Mutating a minibinder against a manganese transport regulator

The target is a manganese transport regulator from a Dehalococcoidia bacterium, or possibly one domain of it, with this sequence: MVMMLGEPKPEVSVVVENYLQAIFKLKEQEERLVPTRLAEAMGVSVATAVGTLKRLTAQGMIEDATKGKEIKLTPKGKNMAESVVRRHRLAERMLVEMLGLEWHKAHREAHRLEHAISPEVEKLLLQVLGYPETNPFGRPIPGYGRSLGPMKAITESKEGEEVQLKQVPEEDMTLLAFLDSNNIKPGVQATIKEMASFKGTVTLSVAGEDVVLGTEVAQKIMVGPCKGD

The starting binder has 82 residues: MSRRFRRLKRKIKILAEIFSVADPKNRKEAFEILFEIFQDQGYDPDDLLAAFNSIDADEVDDTEVYYDFQDVLDDLLERERR

Modelled complex:
């Protein structure tokens, strides 16, 4: 008999991991998170979401979330959510940097892969990737992304301001393909060339080329100070 | 041998090394997903098989990794024939 009799079982199901990840990501947006919003994000009925939330409460992952009450992770739930998010964001880096996956596809494919990344694979990925602080979209990798610095939405910038791109939305594949084709990615420097409120647009200058963004897109893209200011 | 094939060979070798530390269930699940991603990038199963068979056995020292890779690839090839 091989030494498989004591092999550790998964501590949480994939469904629980998906809910914890969704809760963590929604709260990163500084939203007050209620069950109806979570159900919408998960693409499930409110009844299904409430049922899973009761299970999460019973497992000690969230504080008791009465109808309409804000969902809050316990320390245990936060630690588990951070573990899933860390595996997800490392998978995004691996897919893009090591396997050449198109940048705009990384989020979806990493979501499929994250549950197959063991703690041992995670440690090796961290080492091979050079202990990255962020994913390809500028989001912090839990436990490693400490110093993101100040940032604001493009729409909070001034005309003529030079900025560095910090974060982009990660889930809109069409938007990301557009951003990629225009070199609008975390780490890139740009100038706010025009803020045309009456048109609902912002114009960026990136490497001498003008790119026009709608205001609703621009408000989702985070920027910060350029180095050497 | 093409540039594209050499890139695939490197990718497969890297994946074999990274996932050699995983338990068999997680490793096979990861390989299933990753091979589907390669197919979406335009590598057909014959390319994957050729790249895997071109890897020097001395470069991947874990017999279980070879078997798991082969099992997932065989399953993929069977699905393609349907």
């Amino acid at each position: 008999m091989v030494m498989m009799l004591g092999e550790p079982k998964p501590e949480v199901s994939v469904v629980v991991e998906n809910y914890l990840q969704a809760i963590f990501k929604l709260k990163e947006q500084e939203e007050r998170l209620v069950p109806t919003r979570l159900a919408e994000a998960m693409g499930v009925s409110v009844a299904t979401a409430v049922g899973t939330l009761k299970r999460l409460t019973a497992q000690g992952m969230i504080e008791d979330a009465t109808k309409g009450k804000e969902i809050k992770l316990t320390p245990k739930g936060k630690n588990m959510a951070e573990s899933v998010v860390r595996r997800h964001r490392l998978a995004e880096r691996m897919l893009v940097e090591m396997l050449g996956l198109e940048w705009h596809k990384a989020h979806r494919e990493a979501h499929r892969l994250e549950h197959a990344i063991s703690p041992e694979v995670e440690k090796l990925l961290l080492q091979v990737l050079g202990y990255p602080e962020t994913n390809p979209f500028g989001r912090p990798i839990p436990g490693y992304g400490r110093s993101l610095g100040p940032m604001k939405a493009i729409t909070e910038s001034k005309e003529g301001e030079e900025v560095q791109l910090k974060q982009v939305p990660e889930e809109d594949m069409t938007l990301l393909a557009f951003l990629d084709s225009n070199n609008i990615k975390p780490g890139v420097q740009a100038t706010i060339k025009e803020m045309a409120s009456f048109k609902g647009t912002v114009t960026l200058s990136v490497a001498g080329e003008d790119v026009v963004l709608g205001t609703e897109v621009a408000q989702k893209i985070m920027v910060g100070p350029c180095k050497g200011d | 041998m093409s540039r594209r094939f050499r890139r695939l060979k490197r990718k497969i070798k890297i994946l074999a090394e990274i996932f050699s530390v995983a338990d068999p269930k997680n490793r096979k699940e990861a390989f299933e997903i990753l091979f589907e991603i390669f197919q979406d990038q335009g590598y057909d199963p014959d390319d994957l098989l050729a790249a895997f068979n071109s890897i020097d056995a001395d470069e991947v020292d874990d017999t279980e990794v070879y078997y798991d890779f082969q099992d997932v690839l065989d399953d993929l090839l069977e699905r393609e024939r349907r």

The site on the target is mostly helical. It offers the hydrophobic side chains of M94, L95, M98, L99, L101, L113, A116, V121, L124 and L125, along with G100, S118 and the charged K105, E109, R112 and E120. The binder meets it with its first two helices and the loop between them. All structures here are computed, and every effect on binding is a judgment drawn from those models, with nothing measured. Each variant is made from, and compared with, the best design so far, called the working design. Mutations always refer to binder residues.

1. What happens with F38T and Q41Y, both in the second helix? The predicted effect is strongly negative. In the starting binder, F38 rests against the target's L99, and Q41 hydrogen-bonds to the backbone of that same leucine. Threonine is much smaller than phenylalanine, and tyrosine is bulkier than glutamine, so both contacts may be disturbed. The variant cannot be placed reliably on the target, which leaves its new contacts unknown.

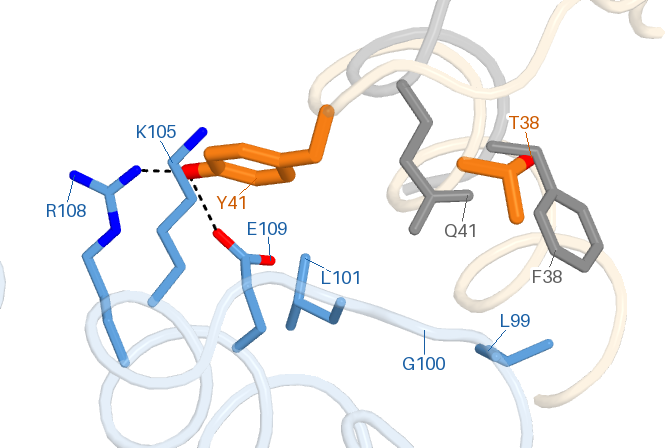
Q41Y and F38T near the target's L99, G100 and L101, with old side chains in gray, new ones in orange and target residues in blue. Only one of the repeated predictions is pictured each time, with dashes for its possible hydrogen bonds; the discussion ignores those that don't recur across predictions.

2. How does V21H fare together with F38Y? This pair also has a strongly negative predicted effect. V21, in the binder's loop, lies against the target's E120, V121 and L124. Histidine puts a larger, polar ring there, while F38Y adds a hydroxyl to the ring that meets the target's L99. Either might suit these largely nonpolar contacts poorly, but no dependable binding geometry emerges to show it.

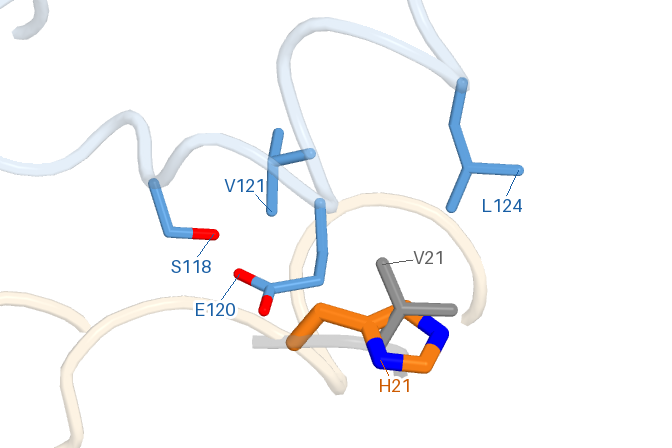
V21H beside the target's S118, E120, V121 and L124.

3. What about F19L with I33N? The predicted effect is negative by a wide margin. F19, in the first helix, contacts the target's V121, and I33, in the second, lies against the target's R112 and L113. The variant shrinks one hydrophobic side chain and makes the other polar, plausibly weakening the packing from both helices. Its position on the target is too uncertain to separate the two.

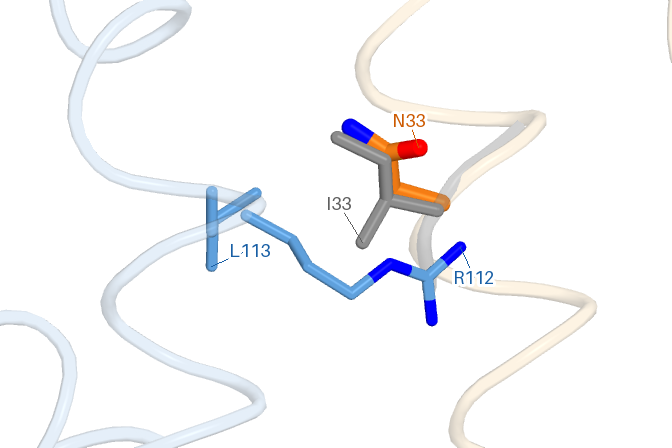
I33N near the target's R112 and L113, with the variant overlaid on the earlier design's pose.

4. What do V21T and E36R do? Their predicted effect is sharply negative. Threonine is about the size of valine but carries a hydroxyl, and it keeps the contact with the target's E120 while losing V121 and L124. In the second helix, E36 forms a salt bridge with the target's R112, and the mutation replaces it with two positive charges side by side. Lost packing and repulsion probably both contribute, and the starting binder remains the working design.

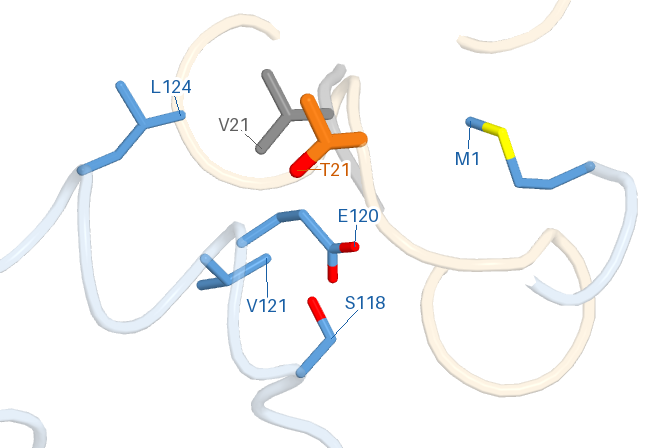
V21T with the target's S118, E120, V121 and L124.

5. How does the first helix take L15I and F19G? The prediction is strongly negative, with no trustworthy placement of the binder. L15 ordinarily meets the target's L99, and isoleucine offers the same bulk in a different shape. Glycine removes the whole side chain that meets the target's V121, and it also tends to destabilize helices. That makes F19G the likelier cause, though the pair does not isolate it.

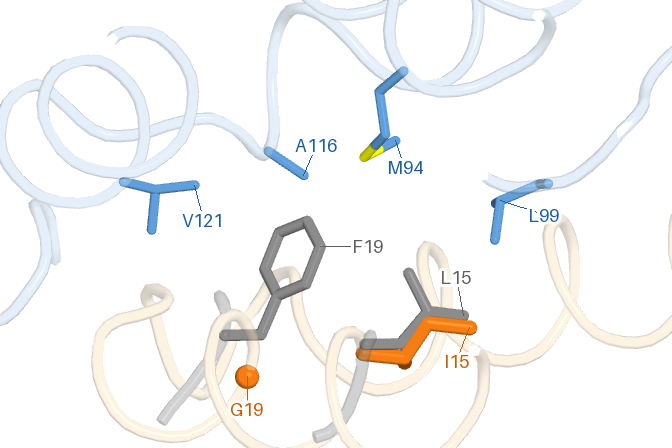
L15I and F19G with the target's M94, L99, A116 and V121.

6. What comes of Q41M and D44T? The predicted effect is positive. Position 41 gives up its hydrogen bond to the backbone of the target's L99, and the methionine settles against G100 and L101 instead. A flexible, nonpolar chain seems well suited to that patch. Position 44, in a loop, has no lasting target contact before or after, although it could act indirectly. Elsewhere, the binder's N26 loses its contact with the target's A116. Both mutations enter the working design.

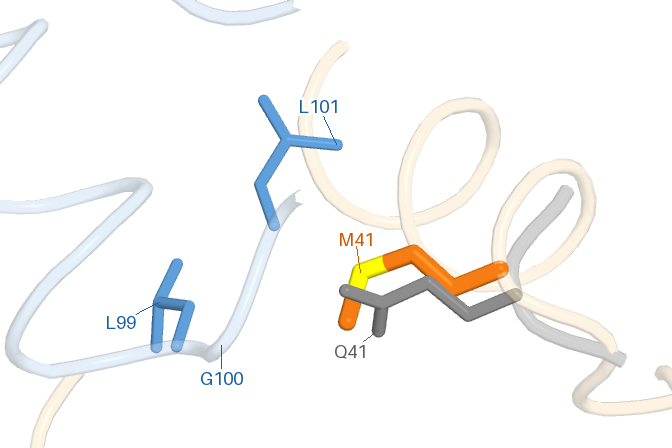
Q41M beside the target's L99, G100 and L101.

7. What follows from E17L and D40F? Here the predicted effect is strongly negative. Position 17, in the first helix, only grazes the target's L124 with either side chain. D40, in the second helix, sits near the like-charged E109 of the target, and phenylalanine replaces that apparent repulsion with packing. These contacts do not explain the loss. One possibility is that the aspartate is useful because the target's positive R112 is also nearby.

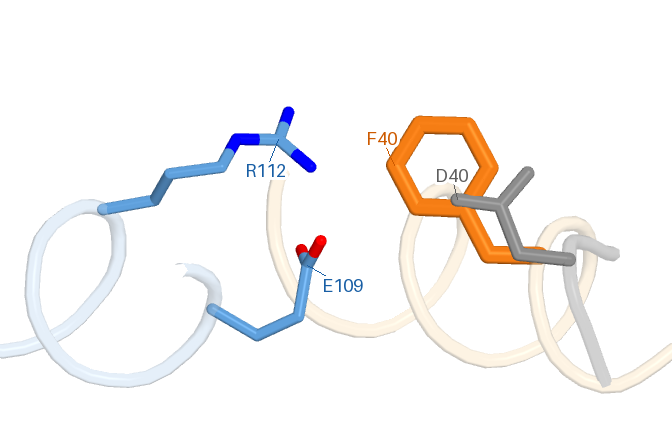
D40F near the target's E109 and R112.

8. Where do A30I and F38R lead? They lead to a large negative predicted effect and an unresolved binding position. A30, in the second helix, lightly touches the target's L113 and A116, and isoleucine may need more room than is available. Arginine at 38 brings a charge to where phenylalanine meets the target's hydrophobic L99. Either change could be responsible.

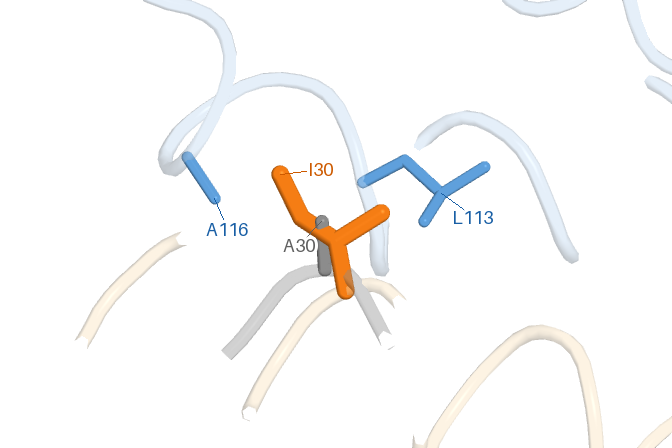
A30I with the target's L113 and A116.

9. How do E17D and I37N compare with the working design? The predicted effect is negative, though milder than the earlier losses. Position 17 still just brushes the target's L124. I37, in the second helix, packs against the target's L95 and E109, whereas asparagine keeps E109, adds a hydrogen bond to it and loses L95. The contacts around it shift too. The binder's K11, L15 and I18 gain the target's M98, M94 and V128, respectively, and D40 moves away from E109, but L34 loses L113 and M41 loses L101. The new hydrogen bond and first-helix contacts apparently fail to repay the second helix's lost packing.

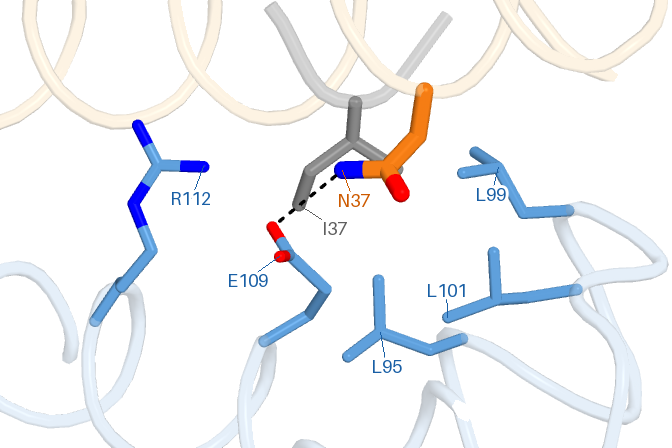
I37N among the target's L95, L99, L101, E109 and R112.

10. What is the result of K11Q with E29N? It is strongly negative in the prediction. In the first helix, glutamine preserves both of K11's interactions with the target's L99, the packing and the backbone hydrogen bond. In the second, the shorter asparagine hardly reaches the target's A116, which E29 rests against. So small a contact change does not readily explain the result. The removal of two charges, or asparagine's weaker preference for helices, may matter.

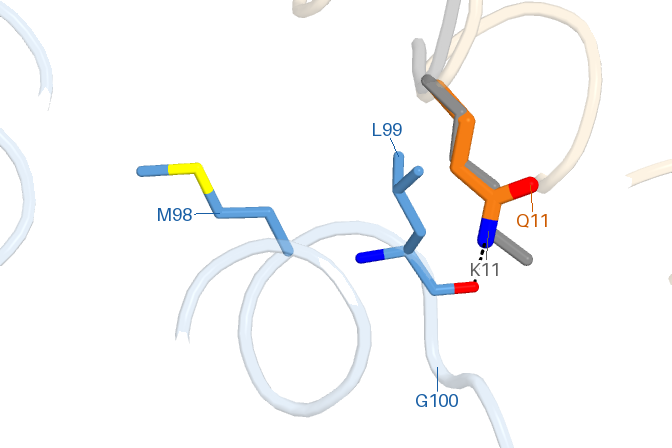
K11Q beside the target's M98, L99 and G100.

11. What happens when L15I is paired with L34P? The predicted effect is again heavily negative. Position 15 still meets the target's L99, and position 34 still meets L113, so the contacts give no explanation. Proline, however, lacks the backbone NH that a helix needs for hydrogen bonding, and it lands in the middle of the second helix. Strain there is a reasonable guess, though L15I may share the cost.

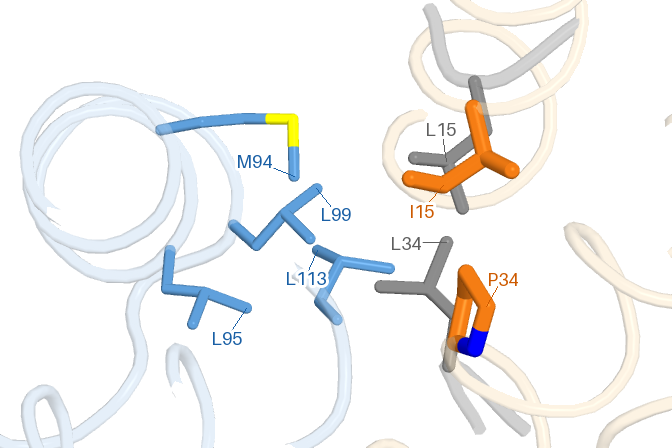
L34P and L15I with the target's M94, L95, L99 and L113.

12. How about E36Y and D40Y? A strongly negative effect is predicted, and the model finds no convincing way to seat the binder. Two acidic residues a helical turn apart become bulky, neutral rings. This removes E36's salt bridge with the target's R112, as well as D40's like-charge pairing with E109. Losing the negative charge near R112 probably outweighs any relief near E109.

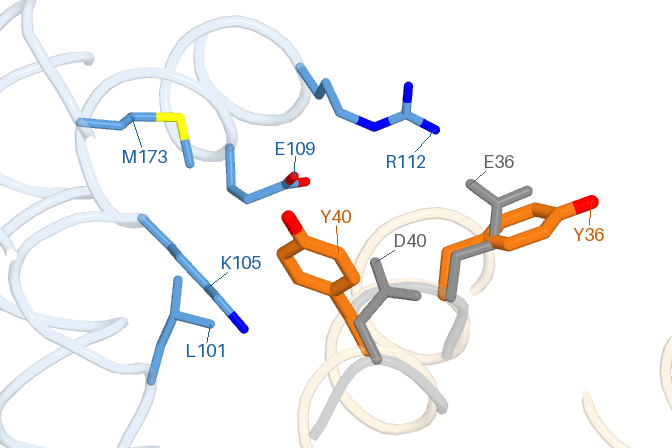
D40Y and E36Y near the target's K105, E109 and R112.

13. What do E17Q and F38I change? The predicted effect is essentially neutral. Position 17 keeps its faint touch on the target's L124, and isoleucine at 38 has no consistent target contact, so the packing on L99 is gone. Unless the two mutations offset each other, that contact looks dispensable. The earlier losses involving position 38 may therefore reflect the more polar replacements or the accompanying mutations. The working design stays as it is.

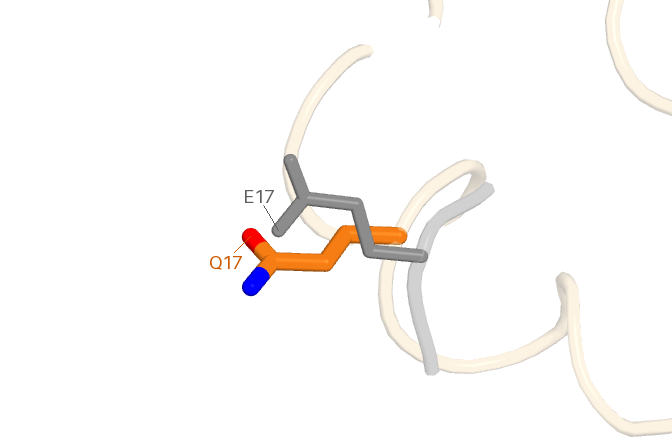
E17Q, with no target residue near enough to be drawn.

14. How do L15V and E80V turn out? The predicted effect is positive. Valine keeps position 15 against the target's L99, and the neighboring binder residue I14 now reaches L99 as well. The smaller side chain may let the first helix sit more snugly. Position 80, in the fourth helix, makes no stable target contact in either form, but removing its charge could still contribute. The working design takes on both mutations.

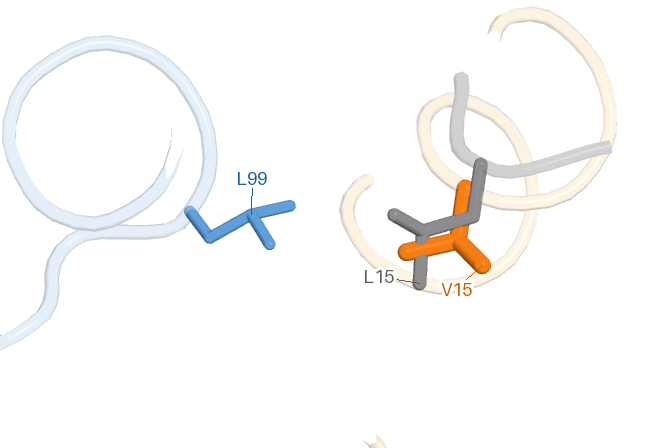
L15V next to the target's L99.

15. What does F19L do alongside E29Q? The predicted effect is strongly negative. Leucine only skims the target's V121, where phenylalanine packs against it, and glutamine likewise loosens the contact that E29 makes with the target's A116. Both losses are near the loop joining the binder's first two helices, suggesting that this end of the interface needs close contact. Neither mutation is kept.

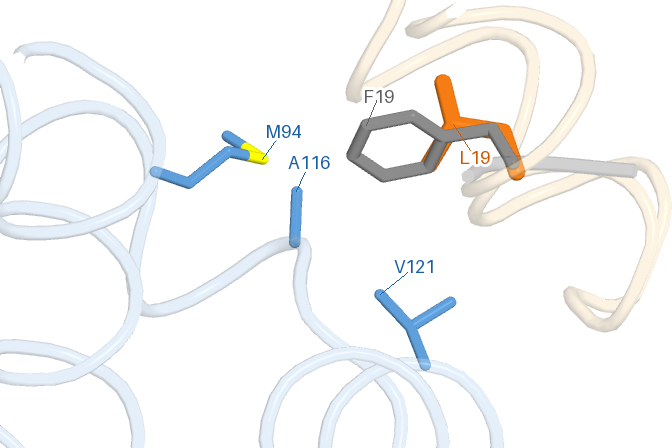
F19L with the target's M94, A116 and V121.

The best design overall is variant 14, which carries L15V, Q41M, D44T and E80V. It is predicted to bind far better than the starting binder, and its interface is modelled with confidence. In that model, the binder's N26 hydrogen-bonds to the backbone of the target's A116, and D40 forms a salt bridge with R112 while remaining near E109.

Its sequence is: MSRRFRRLKRKIKIVAEIFSVADPKNRKEAFEILFEIFQDMGYTPDDLLAAFNSIDADEVDDTEVYYDFQDVLDDLLERVRR

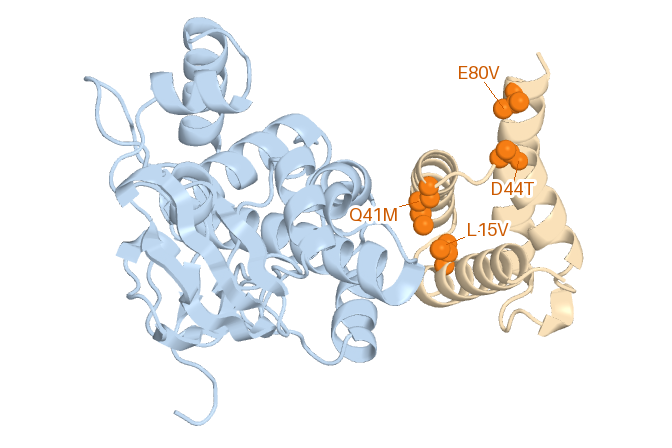
The final complex, with the target in pale blue, the binder in pale orange and the side chains that differ from the start as orange spheres.

The predictions favor a binder that covers this target's hydrophobic surface with two intact helices. In the first, I14, V15 and I18 cover the target's M94, M98, L99 and L125, and K11 hydrogen-bonds to the backbone of L99. A large aromatic at binder position 19 and a small nonpolar side chain at 21 suit the patch around the target's V121. In the second helix, hydrophobic I33, L34 and I37 meet the target's L113 and L95, and a flexible methionine at 41 suits G100 and L101. Acidic residues are favored at binder positions 36 and 40, facing the target's R112, and at 29, against A116. Position 38 appears to accept a smaller hydrophobic residue.

Because the mutations come in pairs, these preferences are inferences. The predictions argue against shrinking binder residue 19, making 21, 33 or 37 polar, replacing the acids at 36 and 40 with positive or aromatic side chains, and putting glycine or proline into the helices that face the target.